# Side-chain replacements in a nanobody designed against a Piscirickettsiaceae glutaredoxin

Target glutaredoxin sequence: MTVNVELFTNPNCPHCGQIRTALKQLVDSLQGVDLREINIIEEIDYAVELGVLSSPSIAINGRLTFTGAPTLSTIKHALNKALITE

Starting nanobody (VHH) sequence: QVQLVESGGGLVQAGDSLRLSCAASGRGVIIEVMGWFRQAPGKERERVASIDLVEDTTDYADSVKGRFTISRDNAKRTLYLQMNTLKPEDTAVYYCAAVTRSGPLYWGQGTQVTVSS

Structure prediction before any mutation:
């Protein structure tokens, strides 16, 4: 059982460096959670399918869950719920 | 702030039924999601069943669909797992888990279920 987290970014995202580093640290501290980064420009069909309109955005198990940069505690809460329900 | 205590495990024969209970204690905390997990020796812990207490929806692992039923009694703050038609491969330590409104994940200590053929 694995919860998949996808961080959507683009090259012109001034805040993506901070969220990238923080999210990687959070995911590494959890069991059963995988993280990958999606370059919106390189995977535009997938980004459009999920409704990603801005960078950064976060999808959990293939569903767009956050747009912008939520707090790490908000992300952790969503991941903990996903670990029980999915 | 929340404590989870499982009970109802035991040794049974294949084809038998068991009902597990998980009592949640702790005041002033809203539980949003609960679930049952199991871990067999040498294997990773796996989700068995879950209930979203806000949306009142349930989900089950494919290996237990049709045989296991998750439910709860809000008045007693107790989560149940009814396990019917038990098989030797259901042998595991069963854990209750919960996520509260404020975000922490809680685990019980586990209860052993052993199914002999």

The site lies mainly on the target's C-terminal helix, with a contribution from its N-terminal M1. In the starting design, target I84 is surrounded by binder V33, F37, S50, A97, V99 and L105. Binder E32 forms a hydrogen bond to target H77 and a salt bridge with target K81, the backbone of binder T100 also bonds to target H77, and binder R47 rests against target T85. Residues are numbered sequentially along each chain, not by an antibody scheme.

The structures and binding effects described here, however plausible, are predictions rather than measurements. Each trial is compared with the parent sequence, meaning the best design up to that point.

## CDR3 along the target helix

Trial 1 replaces A with I at position 98 and S with F at position 102, both in CDR3. Predicted affinity is essentially unchanged, and the parent sequence is kept. Binder residue 98 only grazes target I84 as either A or I. Binder S102 has a marginal contact with target H77, and F102 has no consistent partner, so the added hydrophobic surface appears to go unused.

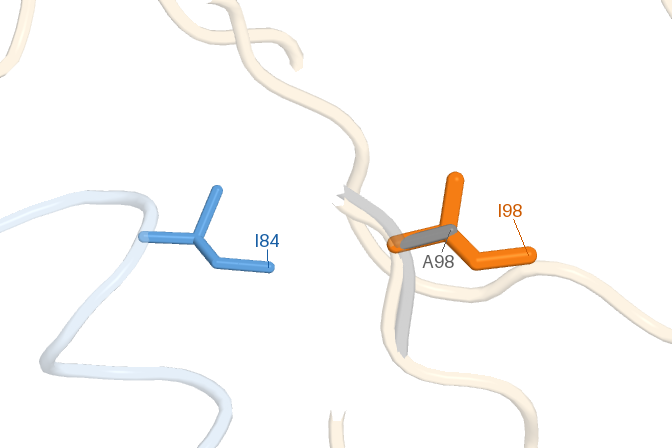
A to I at binder position 98 beside target I84, with the old side chain in gray, the new one in orange and the target in blue. Each close-up shows one of several predicted models, with close polar atoms joined by dashes; the discussion ignores those that don't recur across predictions.

Trial 2 makes the CDR3 replacements V to M at position 99 and R to N at position 101. Predicted affinity holds about level, and neither is adopted. Binder V99 lies against target N80, K81 and I84, whereas the longer M99 trades I84 for target H77. Binder residue 101 skims target H77 in both forms. The salt bridge to target K81 passes from binder E32 to D52, while binder V33 loses target T85 and binder S50 loses target I84. These gains and losses may roughly cancel.

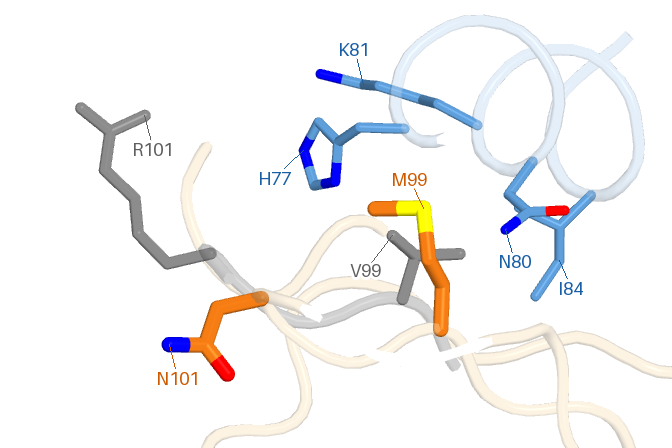
V to M at position 99 and R to N at position 101, with target H77, N80, K81 and I84.

In trial 3, CDR3 receives A to F at position 97 and G to I at position 103. Predicted affinity falls sharply, so the parent sequence stands. There, binder A97 sits against target I84, and binder G103 brushes target H77. The variant cannot be placed reliably on the target, leaving its contacts unknown. A phenyl ring may crowd target I84, or the loop may need the flexibility of glycine.

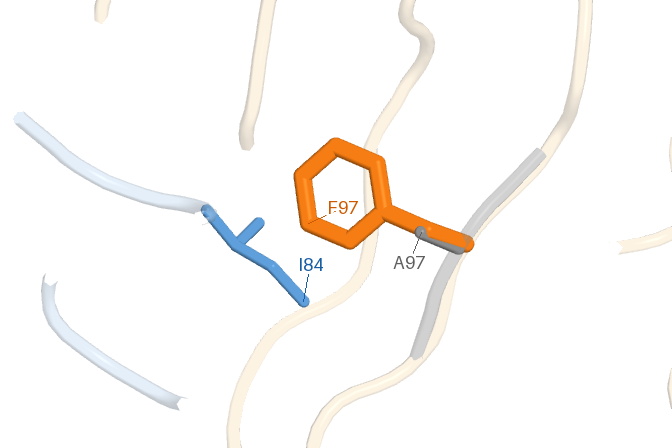
A to F at position 97 near target I84, with the variant superposed on the parent's pose.

## CDR1, CDR2 and their CDR3 neighbours

Trial 4 changes I to R at position 30 and V to L at position 33, both in CDR1. The result is a large fall in predicted affinity, and the pair is discarded. Binder I30 has no stable target contact, but V33 nestles against target K81, I84 and T85. No dependable complex emerges for the variant. Leucine may be too long for the space valine fills, although the new arginine could also be responsible.

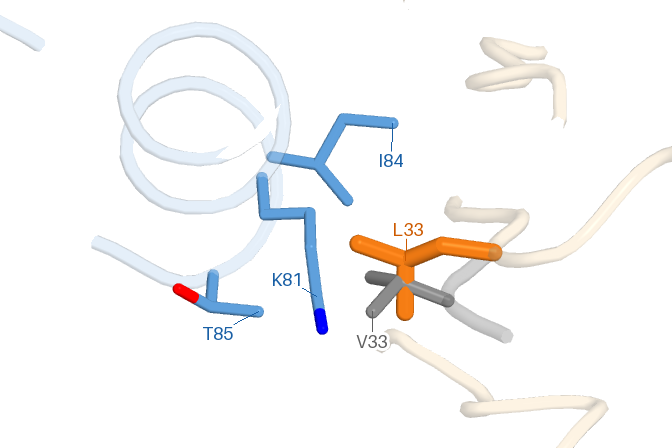
V to L at position 33, with target K81, I84 and T85.

Trial 5 combines E to K at position 55, in CDR2, with A to M at position 98, in CDR3. Predicted affinity rises, and both replacements enter the parent sequence. Binder residue 55 has no lasting target contact before or after the charge reversal, and residue 98 stays at the fringe of target I84. These contacts do not explain the gain.

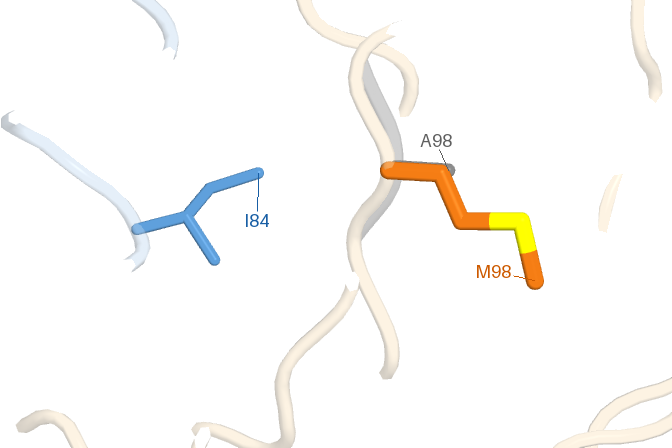
A to M at position 98, with target I84.

Trial 6 introduces E to Q at position 32, in CDR1, and R to Y at position 101. Predicted affinity falls steeply, and the parent sequence is retained. In the parent, binder E32 hydrogen-bonds to target H77 and both leans on and forms a salt bridge with target K81, while the backbone of binder R101 bonds to target H77. The variant's binding mode is unresolved. Glutamine can form hydrogen bonds but lacks the charge that complements lysine, a possible cause that cannot be separated from the effect of the tyrosine.

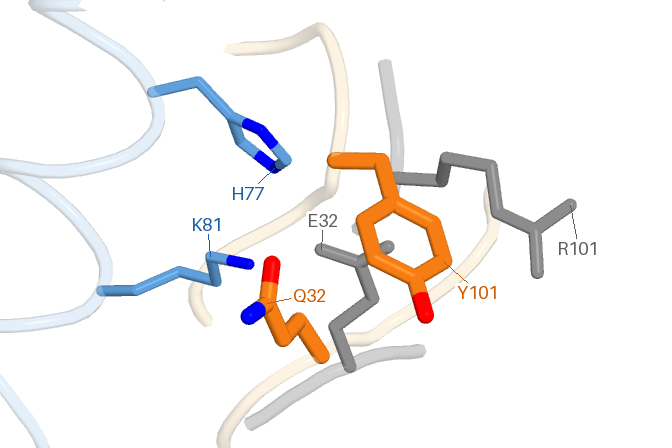
E to Q at position 32 and R to Y at position 101, overlaid on the parent's pose with target H77 and K81.

Trial 7 alters CDR1 by V to W at position 33 and G to M at position 35. Predicted affinity falls far below that of the parent sequence, which is kept. Binder V33 fits against target K81, I84 and T85, and binder G35 lies just within reach of target I84. The variant has no trustworthy placement, perhaps because two much larger side chains leave too little room for the helix.

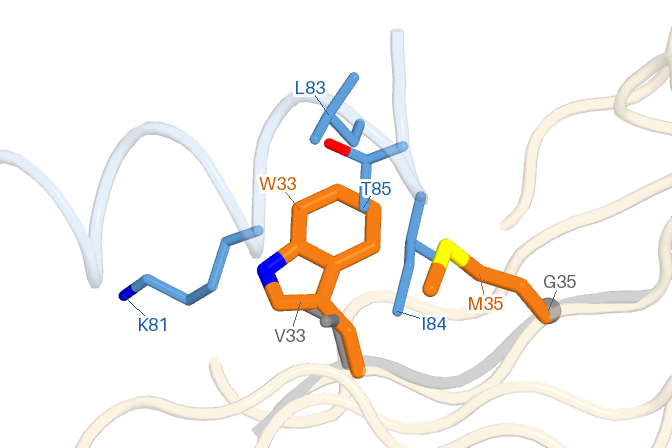
V to W at position 33 and G to M at position 35, overlaid on the parent's pose with target K81, L83, I84 and T85.

Trial 8 pairs E to W at position 32 with A to L at position 97. A steep fall in predicted affinity follows, and neither is carried forward. The new contacts cannot be assigned. Tryptophan removes the carboxylate that engages target H77 and K81, and leucine adds bulk where alanine already reaches target I84, so either could disrupt the fit.

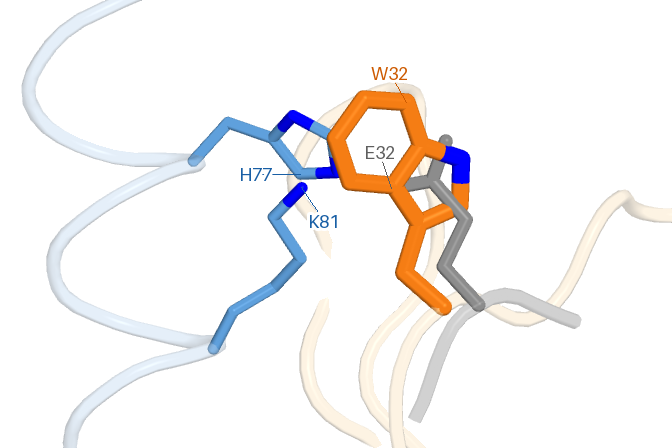
E to W at position 32, superposed on the parent's pose with target H77 and K81.

In trial 9, the replacements are V to M at position 33 and R to S at position 101. Predicted affinity falls heavily, leaving the parent sequence in place, and the variant's orientation is uncertain. Binder R101 bonds to target H77 through its backbone, which serine could in principle also do. Suspicion therefore leans toward the long methionine replacing a compact valine against target K81, I84 and T85, though the trial does not isolate it.

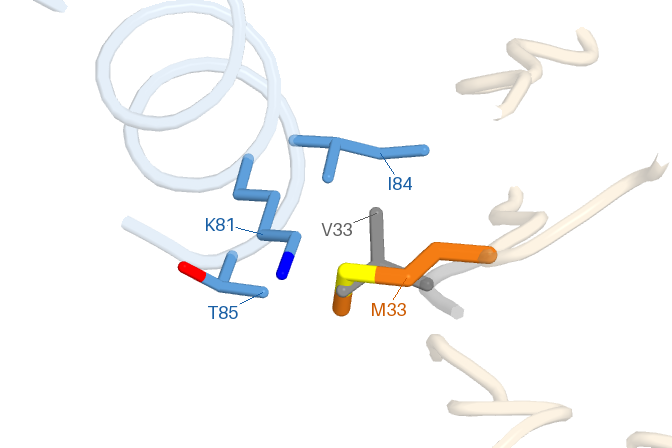
V to M at position 33, with target K81, I84 and T85.

## The surroundings of target I84 and T85

Trial 10 makes E to Y at position 32 and S to V at position 50, in CDR2. Predicted affinity falls by a wide margin, and the pair is dropped. No reliable pose is found. Tyrosine cannot reproduce the salt bridge to target K81. Valine might seem a good partner for target I84, but binder S50 already touches that residue and there may be no room for a branched side chain.

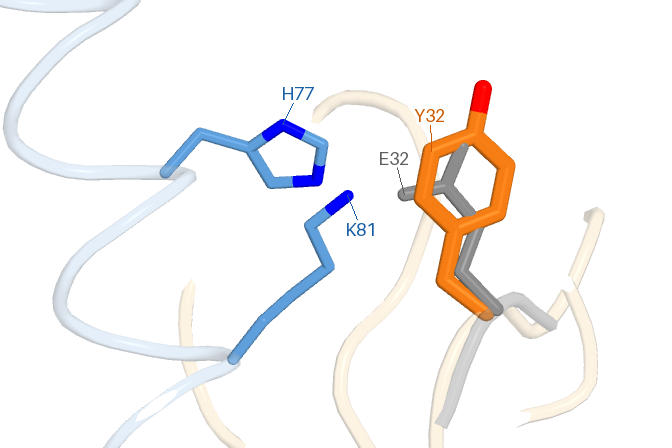
E to Y at position 32, superposed on the parent's pose with target H77 and K81.

Trial 11 combines S to R at position 50 with L to V at position 105, in CDR3. Predicted affinity falls sharply, and the parent sequence remains. Both original residues contact target I84, and binder L105 also covers target N80. The variant's interface is undefined, but arginine would bring a bulky charged group beside a hydrophobic residue, and valine may be too short to reach the helix.

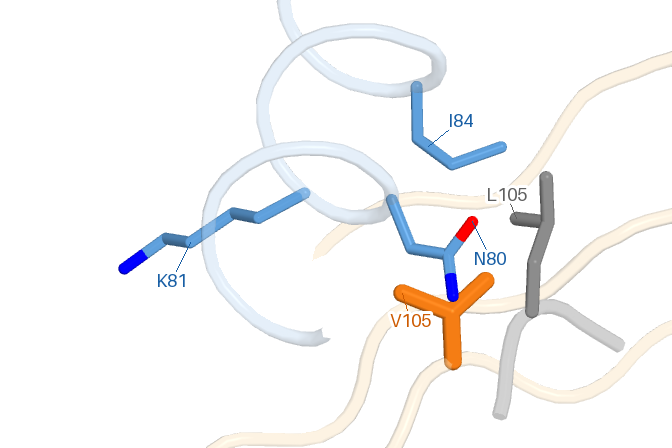
L to V at position 105, with target N80, K81 and I84.

Trial 12 tests S to R at position 50 together with D to T at position 52, also in CDR2. The fall in predicted affinity is large, and both are set aside. In the parent, binder S50 meets target I84, whereas binder D52 only skims target T85. The variant yields no credible complex. Its shared outcome with trial 11 suggests that arginine fits poorly at position 50, although the lost negative charge at position 52 may contribute.

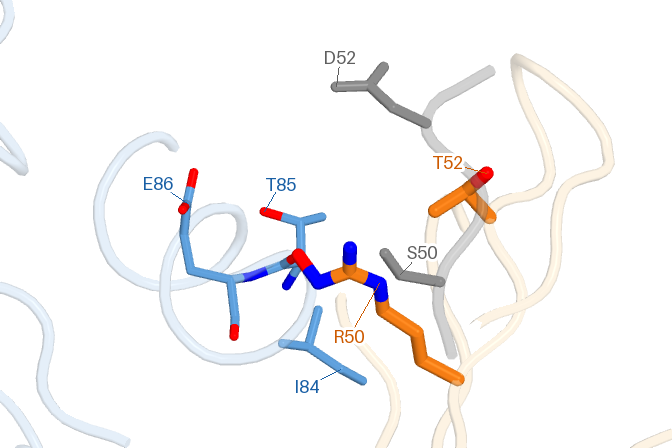
S to R at position 50 and D to T at position 52, with target I84, T85 and E86.

## The loops facing target H77, N80 and K81

Trial 13 changes M to Y at position 34, in CDR1, and T to S at position 100, in CDR3. Predicted affinity falls greatly, so the parent sequence is unchanged. Binder M34 hardly reaches target I84, and binder T100 bonds to target H77 through backbone atoms that serine shares. The variant cannot be positioned with confidence, and the old contacts offer no clear explanation.

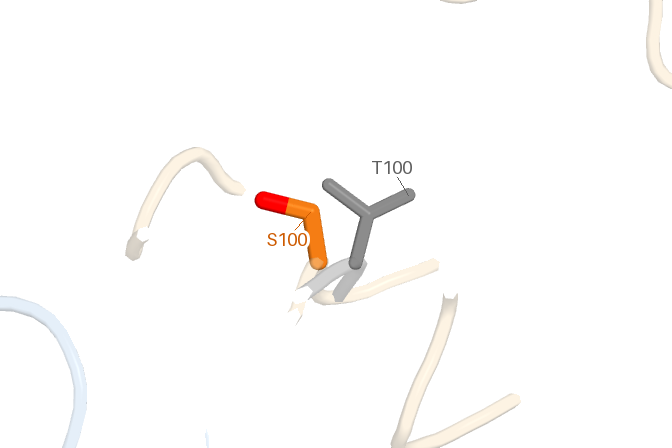
T to S at position 100, with no target residue near enough to be drawn.

Trial 14 places E to H at position 32 next to V to M at position 33. Predicted affinity falls steeply, and neither replacement is kept. The two parent residues together engage target H77, K81, I84 and T85, while the variant's contacts are undetermined. Losing the acid, lengthening residue 33, or both could account for the result.

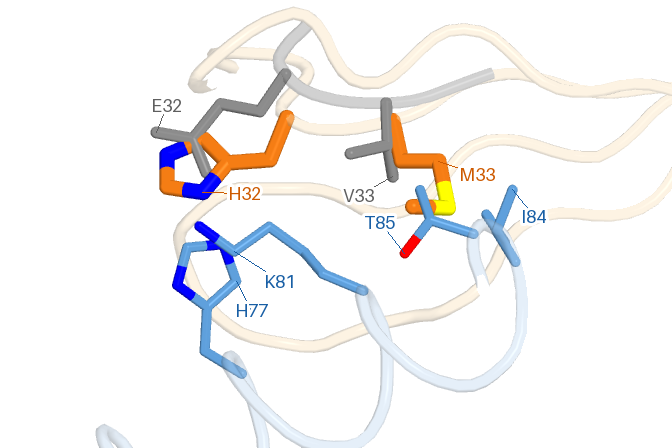
E to H at position 32 and V to M at position 33, overlaid on the parent's pose with target H77, K81, I84 and T85.

Trial 15 makes E to D at position 32 and M to A at position 98, restoring the original alanine. Predicted affinity rises, and this variant, still carrying K55, becomes the parent sequence. The shorter binder D32 keeps the hydrogen bond to target H77 but gives up target K81, which now forms a salt bridge with binder D52. The backbone of binder G103 gains a hydrogen bond to target N80.

Against these gains, binder K55 comes close to the like-charged target K81. Binder V33 and V99 lose contact with target T85 and K81, respectively, and binder R101 loses its backbone bond to target H77. The rearranged polar contacts may outweigh these costs, but neither replacement can be credited alone.

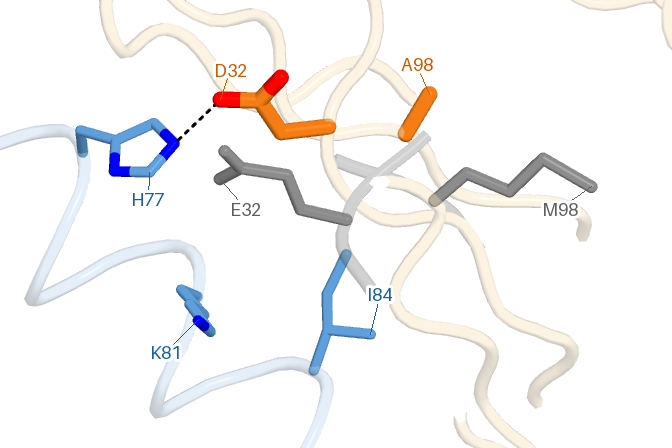
E to D at position 32 and M to A at position 98, with target H77, K81 and I84.

Trial 16 introduces G to H at position 35 and L to A at position 105. There is a large fall in predicted affinity, and the parent sequence is retained. No well-defined pose is available for the variant. Alanine probably cannot cover target N80 and I84 as leucine does, and histidine adds a ring where glycine lies at the edge of target I84.

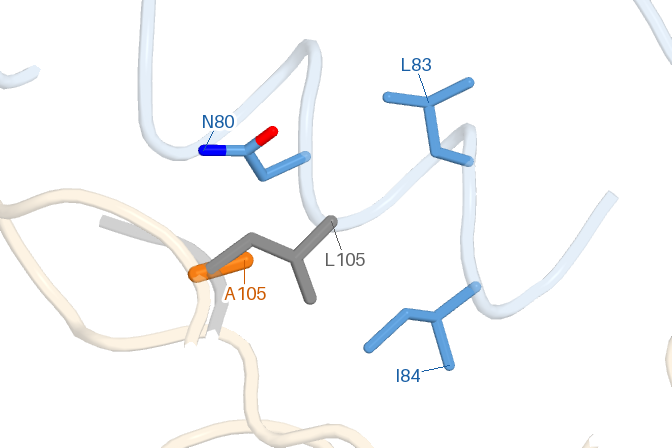
L to A at position 105, superposed on the parent's pose with target N80, L83 and I84.

Trial 17 combines I to R at position 30 with M to W at position 34. Predicted affinity falls sharply, and the variant is not adopted. Binder residue 30 has no persistent target contact in either form, and residue 34 remains marginal to target I84. Elsewhere, binder V99 regains target K81, the backbone of binder T100 bonds to target H77, and binder K55 no longer lies near target K81. However, the salt bridge from binder D52 to target K81 disappears, which may contribute to the fall.

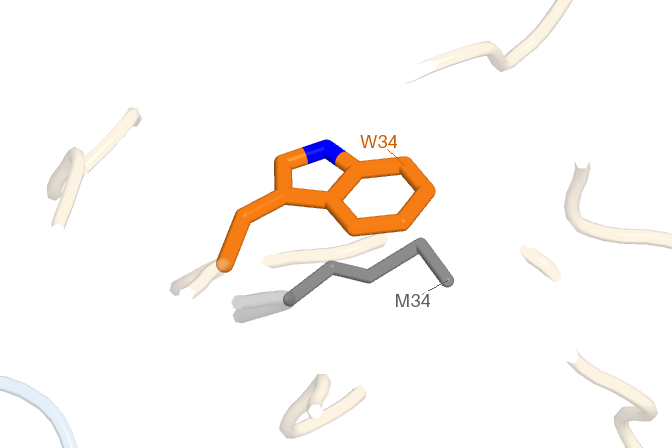
M to W at position 34, with no target residue near enough to be drawn.

Trial 18 pairs M to W at position 34 with P to T at position 104, in CDR3. Predicted affinity rises, and both replacements are carried forward. Before and after, binder residue 34 only brushes target I84, and binder residue 104 only brushes target K76 and N80. Binder S50 loses its contact with target I84. The contacts do not account for the gain, though removing proline may let the loop settle differently. Since W34 is tolerated here, the fall in trial 17 more likely reflects R30 or that particular combination.

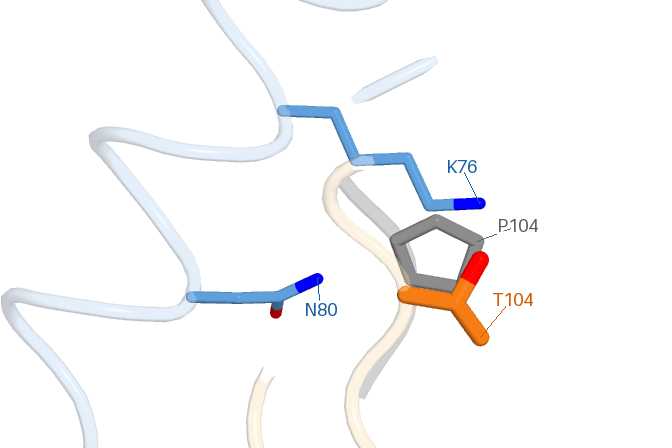
P to T at position 104, with target K76 and N80.

## The interface as a whole

The best design is the variant from trial 18, whose predicted affinity is far above that of the start. It carries E to D at position 32, M to W at position 34, E to K at position 55 and P to T at position 104. Its interface is modelled with moderate confidence.

Final nanobody sequence: QVQLVESGGGLVQAGDSLRLSCAASGRGVIIDVWGWFRQAPGKERERVASIDLVKDTTDYADSVKGRFTISRDNAKRTLYLQMNTLKPEDTAVYYCAAVTRSGTLYWGQGTQVTVSS

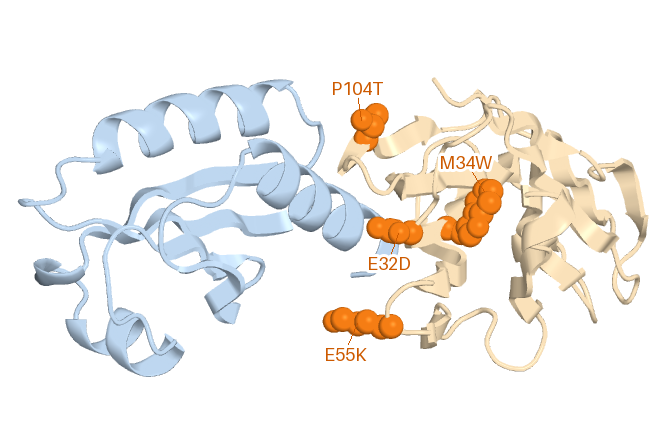
The whole final complex, with the target in pale blue, the binder in pale orange and side chains that differ from the start as orange spheres.

The predictions favor a close hydrophobic fit around target I84, supplied by binder V33, F37, V99 and L105, with binder R47 and S50 against target T85. They also favor acidic side chains beside that patch, with binder D32 hydrogen-bonding to target H77 and binder D52 pairing with target K81. CDR3 adds backbone hydrogen bonds from S102 to target S73 and from G103 to target N80. Binder W34, K55 and T104 accompany gains in predicted affinity without any clear favorable contact of their own.

Because every trial changes two residues, the preferences at single positions are inferences. On that basis, the predictions favor a binder with an acid at position 32, a compact valine at 33, a full-length leucine at 105, and small residues at 35, 50 and 97. They disfavor removing the charge at 32, shortening residue 105, placing arginine at 30 or 50, and adding bulk at 33, 35, 50 or 97, where the space around target I84 appears to be limited.